The target is a YaeQ family protein from Demequina. Its binding site takes in the N-terminal strand, one face of a helix, and a stretch of strands and loops nearer the C-terminus.

Target sequence: MSLRVARHPSETAAFLVTRVLAYCLEFREGLAFGAGIATTDEPAVIARDLTGAVTAWIEVGAPEADRLHHGSRLAEYTAVYTHRDPGKVLARWDGKRIHGREDIVLHAYDGAFVDDVAQRLERRNRLTVTVTERHLYVDFNGEALETQVTDHPLG

The starting binder is a 90-residue minibinder: MKIKFSIFSKQVGENKYYIAIRAEYEEDGKKRKGAVPALIYDASKEGEPIKVEQMRVDIDDDEIEIIYEKATFNNLEEIDEYSEELNKQQ

Modelled complex:
Amino acid sequence: MSLRVARHPSETAAFLVTRVLAYCLEFREGLAFGAGIATTDEPAVIARDLTGAVTAWIEVGAPEADRLHHGSRLAEYTAVYTHRDPGKVLARWDGKRIHGREDIVLHAYDGAFVDDVAQRLERRNRLTVTVTERHLYVDFNGEALETQVTDHPLG
Amino acid sequence: MKIKFSIFSKQVGENKYYIAIRAEYEEDGKKRKGAVPALIYDASKEGEPIKVEQMRVDIDDDEIEIIYEKATFNNLEEIDEYSEELNKQQ
Repeated sequence: MSLRVARHPSETAAFLVTRVLAYCLEFREGLAFGAGIATTDEPAVIARDLTGAVTAWIEVGAPEADRLHHGSRLAEYTAVYTHRDPGKVLARWDGKRIHGREDIVLHAYDGAFVDDVAQRLERRNRLTVTVTERHLYVDFNGEALETQVTDHPLG
Repeated sequence: MKIKFSIFSKQVGENKYYIAIRAEYEEDGKKRKGAVPALIYDASKEGEPIKVEQMRVDIDDDEIEIIYEKATFNNLEEIDEYSEELNKQQ
């Protein structure tokens, strides 16, 4: 099975890397990239079942609380992936109403890892991503890299 | 285009090894490298089939292409043989 999508013309390289890795980490039947950056109606990564119902709503970066609230009402699984400081991202949502807040997790990459990959992107890049138990093993243009993902419940 | 395949491995845990068949090739006058396949081998499960689940991701100026891949090898020797077969097919 293959997926081909256009890059967003205004996204940063770090955001691109973050959403691609999130797709790989969350891979499941019906997973796709959404319009995320440009609209409130879709996240960066979305899953739908065969009826078209949203089953996963996956945000990237530091989304507004309203986006998480909206996504969590539609999908039983809602998550956020960020390369930013998780403490600062969590602080954005302090005191905000978010449906199903206790079931939402912020997943943080090592920011240095994402920044390093983003800075080294060439005109053409080939990655092989192997996911084992929430570890990422990435062959990036022939260089073997790895990183862990830390989990931060919204609470 | 001529592609050279070789095996890379690295211990990543007590019984865990990252194993990749690395492809080296030339594209648009530049030397490039990739991995096909790449997997985590668990040595504590010797004798069990080695199952590969991976995503190959191509990122260029305009697009992202992602290919989900599965493969099964009966043992490490079959991975070596696969690398040799890839080199012979050219």

Binder strands 4 and 5 pair with the target's backbone, along N125 to V129 and M1 to V5 respectively, while strands 2 and 3 lie against the surface around target Y137. All structures and effects on binding described here come from computation, not from experiment. Each design is made from, and compared with, the best one so far, called the working design.

## Design 1: I66T

What happens when I66T puts a smaller, polar side chain on binder strand 5?

Result: The change is predicted to weaken binding and is dropped. Isoleucine rests against target Y23 and F33. Threonine keeps the backbone pairing with target L3 and adds a hydrogen bond to Y23, but loses F33. The new bond probably cannot repay the lost hydrophobic contact.

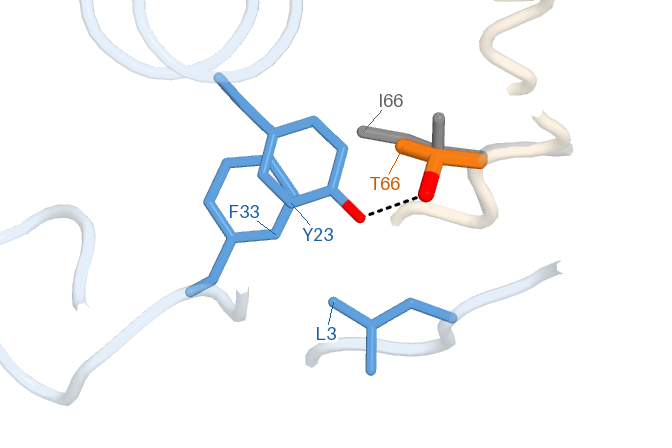
Binder change I66T beside target L3, Y23 and F33, with the old side chain in gray, the new one in orange and target residues in blue. The close-ups each come from a single predicted structure, whose polar contacts are dashed; the text counts only contacts that most of the models share.

## Design 2: G34D

How does the binder respond to an acidic side chain on strand 3, from G34D?

Result: This is a better predicted binder, and it becomes the working design. Glycine only grazes target D139 and G142, whereas aspartate lies against target R126 and forms a salt bridge with it. That charge pairing is the likely benefit, perhaps helped by a new bridge between binder K30 and target E122.

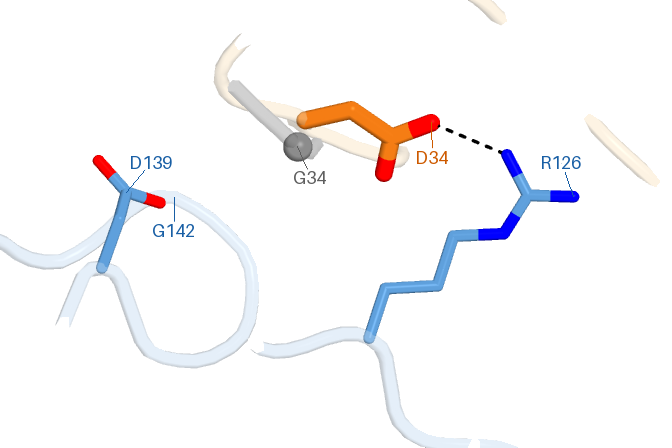
Binder change G34D with target R126, D139 and G142.

## Design 3: M55H and D62G

What follows from combining M55H on strand 4 with D62G in the loop after it?

Result: The pair is expected to enhance affinity, and both changes are kept. Histidine retains methionine's contacts with target C24, F27 and the V129 backbone, and its ring also reaches Y23. Glycine preserves the backbone bond to target R7 and may let the loop turn more easily. Either change could be responsible.

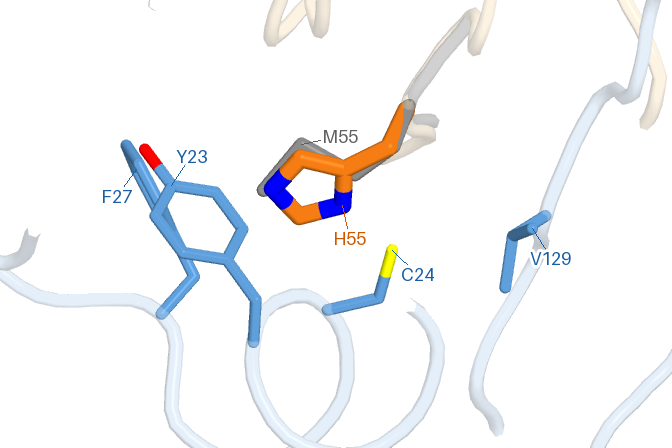
Binder change M55H among target Y23, C24, F27 and V129.

## Design 4: D80N

Does it matter if D80N removes a charge from the binder's helix?

Result: Predicted binding is about the same, so the working design stands. Neither aspartate nor asparagine makes a lasting contact with the target, which probably explains the indifference.

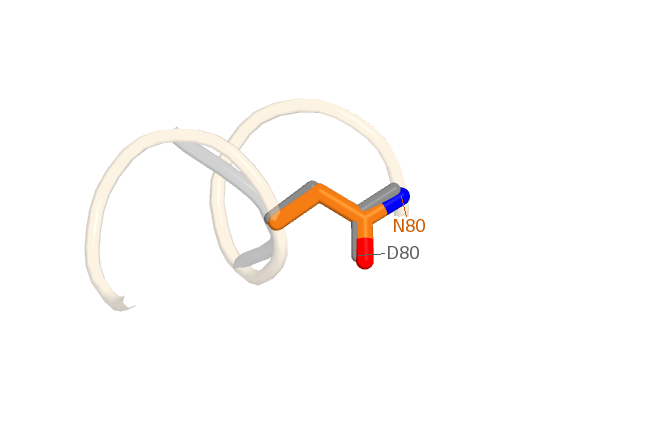
Binder change D80N, with no target residue near enough to draw.

## Design 5: K30Y and A35I

How does strand 3 fare with the more hydrophobic side chains of K30Y and A35I?

Result: This design is expected to be a weaker binder and is set aside. Tyrosine gives up lysine's salt bridge to target E122. Isoleucine touches target T128 and D139, but alanine's backbone hydrogen bond to T128 disappears, as does the bond from binder K33 to target G142. The added bulk may displace the strand, though the lost charge could matter too.

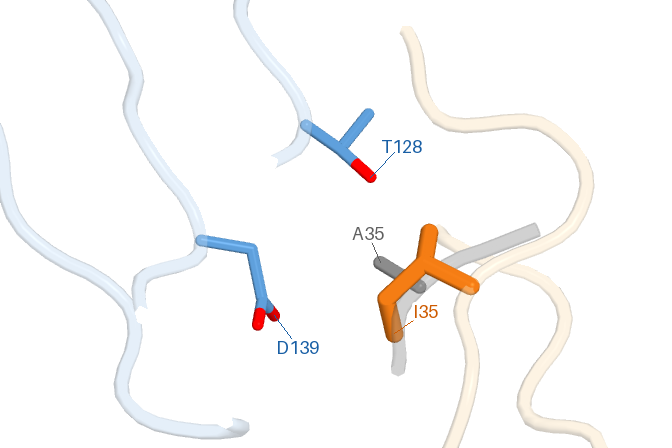
Binder change A35I next to target T128 and D139.

## Design 6: Y18L and E27I

What do Y18L and E27I, both aliphatic replacements, do on strand 2?

Result: They are predicted to weaken binding greatly, and neither is kept. Tyrosine lies against target Y137 and A144, while leucine only brushes Y137. Isoleucine cannot replace glutamate's salt bridges to target R124 and R126. The missing ring and the missing charge may both contribute.

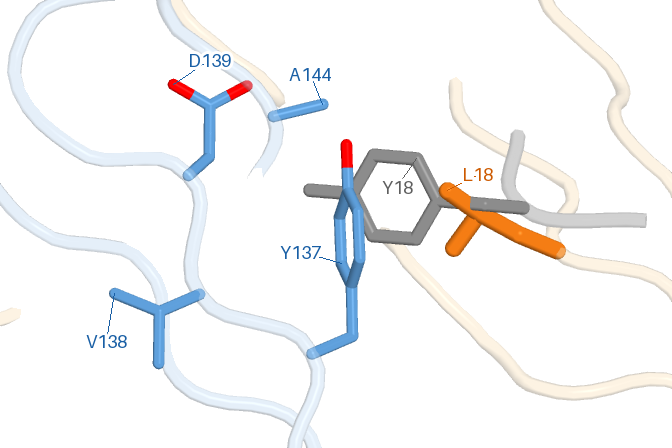
Binder change Y18L near target Y137, D139 and A144.

## Design 7: R22M

What is the effect of trading a positive charge for a neutral chain with R22M on strand 2?

Result: The change is predicted to strengthen binding and joins the working design. Arginine forms a salt bridge with target D139 and a hydrogen bond to the G142 backbone. Methionine simply rests on G142, and binder K33 now settles against that residue too. The contacts do not readily explain the gain; perhaps arginine's bonds fail to cover the cost of taking its charge out of water.

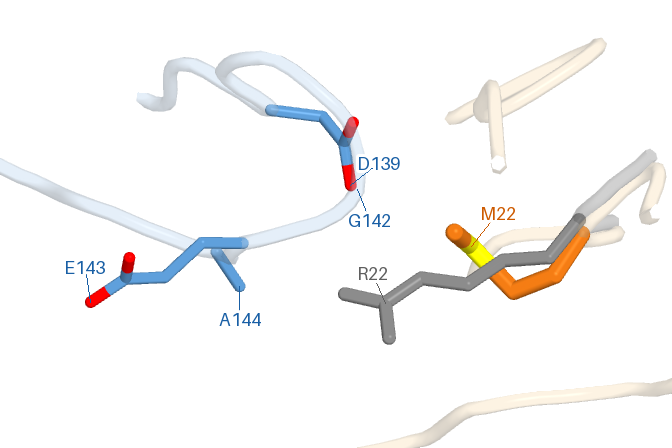
Binder change R22M with target D139, G142, E143 and A144.

## Design 8: E53D and V57T

How much difference do E53D and V57T make on strand 4?

Result: Together they give a poorer predicted binder, which is discarded. Position 53 hardly reaches the target with either acid. Threonine keeps valine's contacts with target V20 and L127, including the backbone pairing, but brings a hydroxyl to hydrophobic neighbours. That mismatch is a plausible cause, although the change is not tested alone.

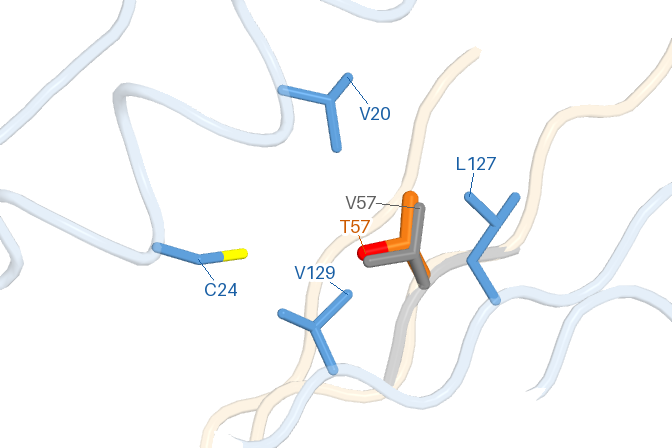
Binder change V57T among target V20, C24, L127 and V129.

## Design 9: M22R and D58E

What if M22R restores the strand 2 arginine while D58E lengthens an acid on strand 4?

Result: The combination is expected to reduce affinity, so M22 and D58 stay. Arginine recovers its bonds to target D139 and G142, and the acid's salt bridge moves from target R124 to R126. Given design 7, the returning arginine is the likelier cause.

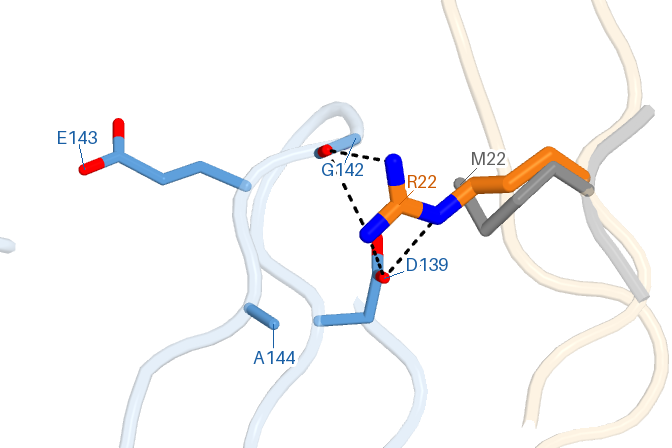
Binder change M22R with target D139, G142, E143 and A144.

## Design 10: K10R and I67T

Where do K10R on strand 1 and I67T on strand 5 leave the binder?

Result: Expected affinity is essentially unchanged, and neither change is adopted. Arginine forms a salt bridge with target E146, which lysine scarcely reaches, while threonine touches target S2 as isoleucine does. An extra salt bridge need not bring a gain, possibly because water competes for both charges.

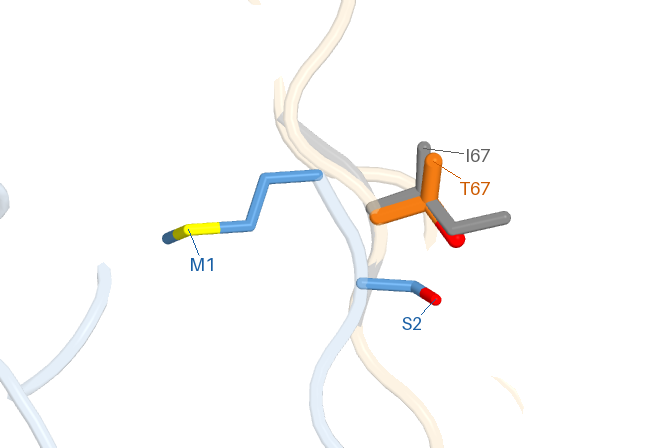
Binder change I67T beside target M1 and S2.

## Design 11: M22R and K33R

How do arginines on both strands 2 and 3, from M22R and K33R, affect the design?

Result: A weaker binder is expected, and the working design is retained. Both arginines donate hydrogen bonds to the backbone of target G142, and R33 keeps lysine's contacts there. Methionine's nonpolar contact with G142 is lost, and R22 makes no bridge to target D139 this time. This fits a preference for methionine at 22, though the share due to K33R is unknown.

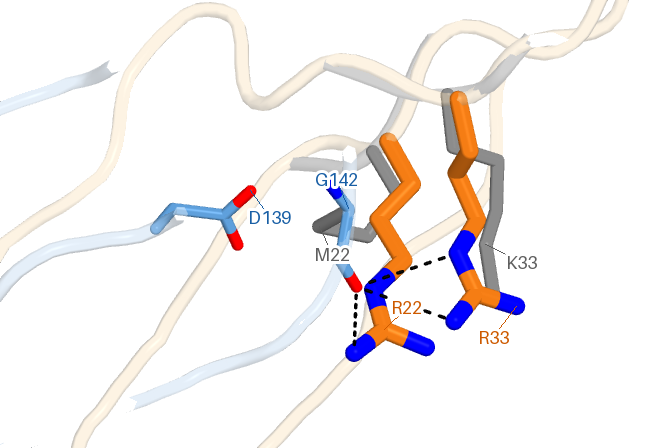
Binder changes K33R and M22R near target D139 and G142.

## Design 12: Y18H

What happens when Y18H exchanges one aromatic ring for another on strand 2?

Result: This is a far poorer predicted binder, so tyrosine stays. The smaller, more polar histidine loses target Y137 and only skims A144, with no other contacts changing. Taken with design 6, this suggests that tyrosine's broad ring is needed to span the patch.

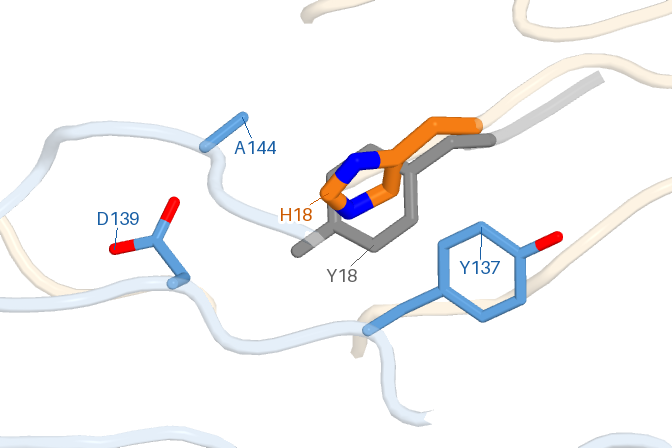
Binder change Y18H with target Y137, D139 and A144.

## Design 13: H55I

How does a branched hydrophobic residue, introduced by H55I, suit strand 4?

Result: The change is expected to reduce affinity sharply and is rejected. Isoleucine still meets target C24 and F27 and pairs with V129, but loses Y23. Methionine also lacks that contact, so histidine's reach to Y23 appears valuable. Branching close to the backbone may make isoleucine an especially awkward fit.

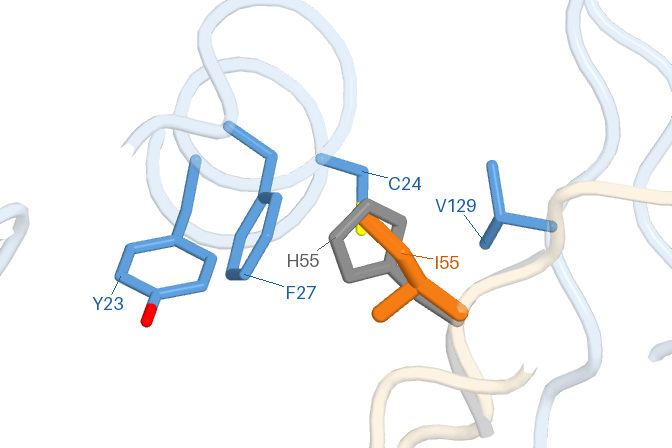
Binder change H55I among target Y23, C24, F27 and V129.

## Design 14: I67T

What does I67T do on strand 5 by itself?

Result: Binding is predicted to stay about level, and I67 remains. Either side chain touches target S2, a small polar residue that seems to have little need of a hydrophobic partner. Binder Y25 and D58 lose their links to target R126 and R124 at no evident cost. The same links vanish in design 8, so they probably do not explain that outcome.

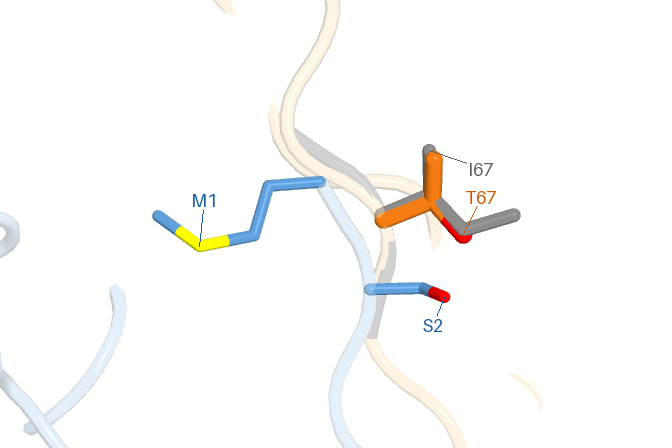
Binder change I67T with target M1 and S2.

## Design 15: D58E

And what does D58E do alone on strand 4?

Result: It makes no clear difference to predicted affinity and is not carried forward. Glutamate bridges to target R126 instead of R124, so either acid apparently finds a partner among these arginines. This supports M22R as the source of the decline in design 9.

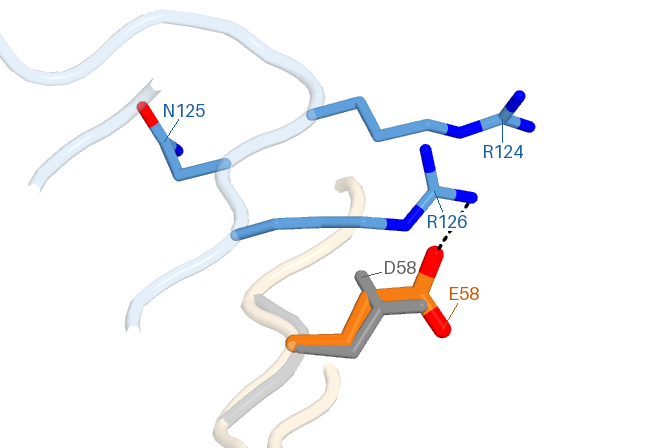
Binder change D58E beside target R124, N125 and R126.

## Design 16: K16F and I66K

What comes of removing a lysine from strand 2 with K16F and adding one to strand 5 with I66K?

Result: The design is expected to be a much weaker binder and is dropped. Phenylalanine forfeits the salt bridge to target E133. Lysine at 66 keeps the contacts with target L3 and Y23 but, like threonine earlier, loses F33. A charge in this aromatic cluster is probably costly, although the two changes cannot be separated here.

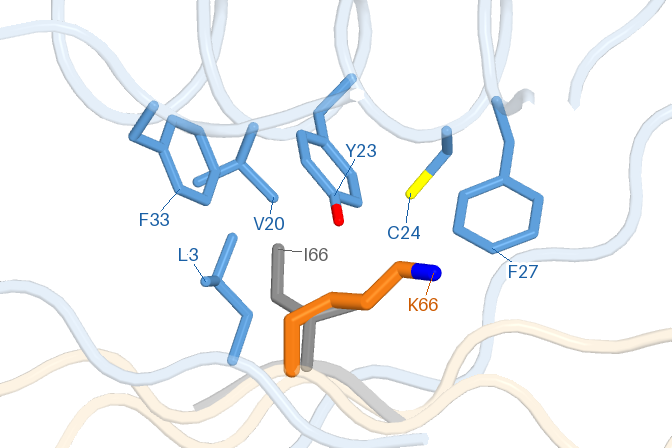
Binder change I66K near target L3, V20, Y23, F27 and F33.

## Design 17: K33L and I59H

How does the interface respond to K33L on strand 3 together with I59H on strand 4?

Result: The pair is predicted to weaken binding severely, and neither change is retained. Binder K33 and I59 make backbone hydrogen bonds with target G142 and N125, respectively. Their replacements hold no stable contact, and the binder shifts on the target. Side chains can apparently decide whether backbones pair, though it is unclear which change drives the movement.

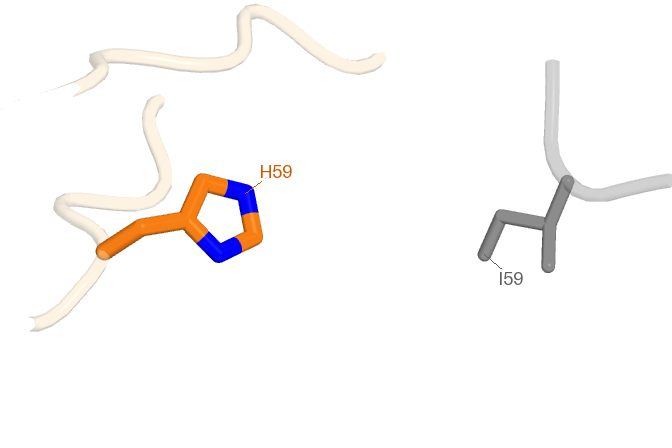
Binder change I59H, with the old binder overlaid on the new pose and no target residue near enough to draw.

## Design 18: I40R

What happens when I40R places a long, charged side chain on strand 3?

Result: The outcome is a much poorer predicted binder, so I40 is kept. Arginine still touches target Y137 and gains a salt bridge to E146. However, binder F8, V12 and K16 lose their respective contacts with target A144, Y137 and E133. Making room for arginine seems to disturb the surrounding patch.

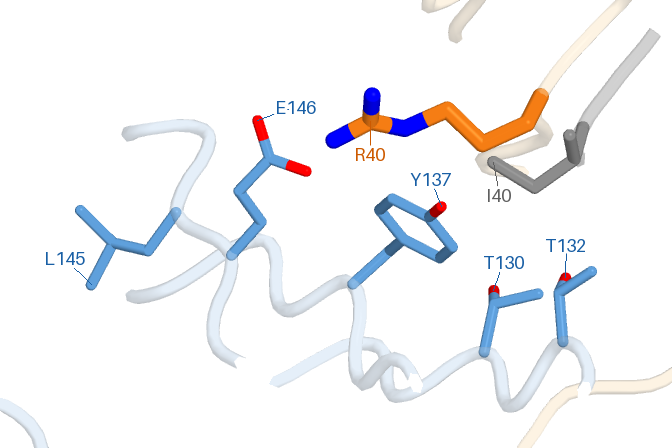
Binder change I40R among target T130, T132, Y137 and E146.

## The best design and what the target favors

The best design is design 7, which carries G34D, M55H, D62G and R22M. It is predicted to bind far more strongly than the starting binder, and its interface is modelled with confidence.

Final sequence: MKIKFSIFSKQVGENKYYIAIMAEYEEDGKKRKDAVPALIYDASKEGEPIKVEQHRVDIDDGEIEIIYEKATFNNLEEIDEYSEELNKQQ

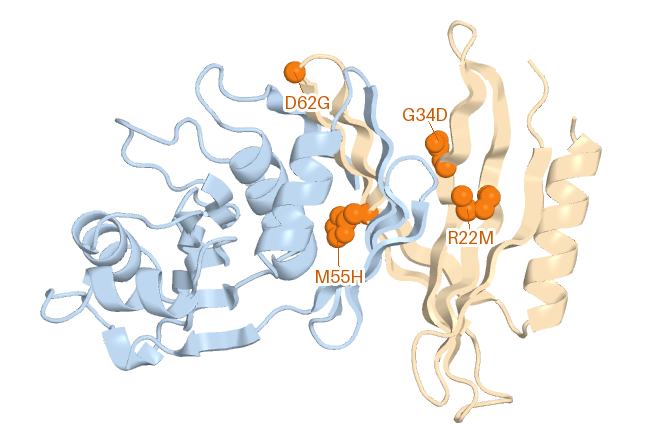
The whole final complex, with the target in pale blue, the binder in pale orange and side chains that differ from the start as orange spheres.

The predictions favor a binder whose strands 4 and 5 pair with the target's backbone while their side chains cover the nearby hydrophobic surface. Binder V57, I64 and I66 supply nonpolar contact around target V20, Y23, F33 and L127. At binder position 55, histidine does best of the residues tried, reaching target Y23 as well as C24 and F27.

Around target Y137 and A144, the preference is for a broad aromatic ring at binder position 18 and a compact hydrophobic residue at 40. Beside target G142, methionine is favored over arginine at binder position 22. The basic stretch of target R123, R124 and R126 is met by acids: binder D34, along with E27, D60 and either aspartate or glutamate at 58. Binder positions 10, 67 and 80 tolerate the changes tried.

The predictions argue against polar or charged residues at binder position 66, and probably at 57, and against smaller side chains at 18. They also suggest caution at 33, 35 and 59, where replacements coincide with lost backbone bonds. A new salt bridge or hydrogen bond is generally not favored when it comes at the expense of a close nonpolar fit.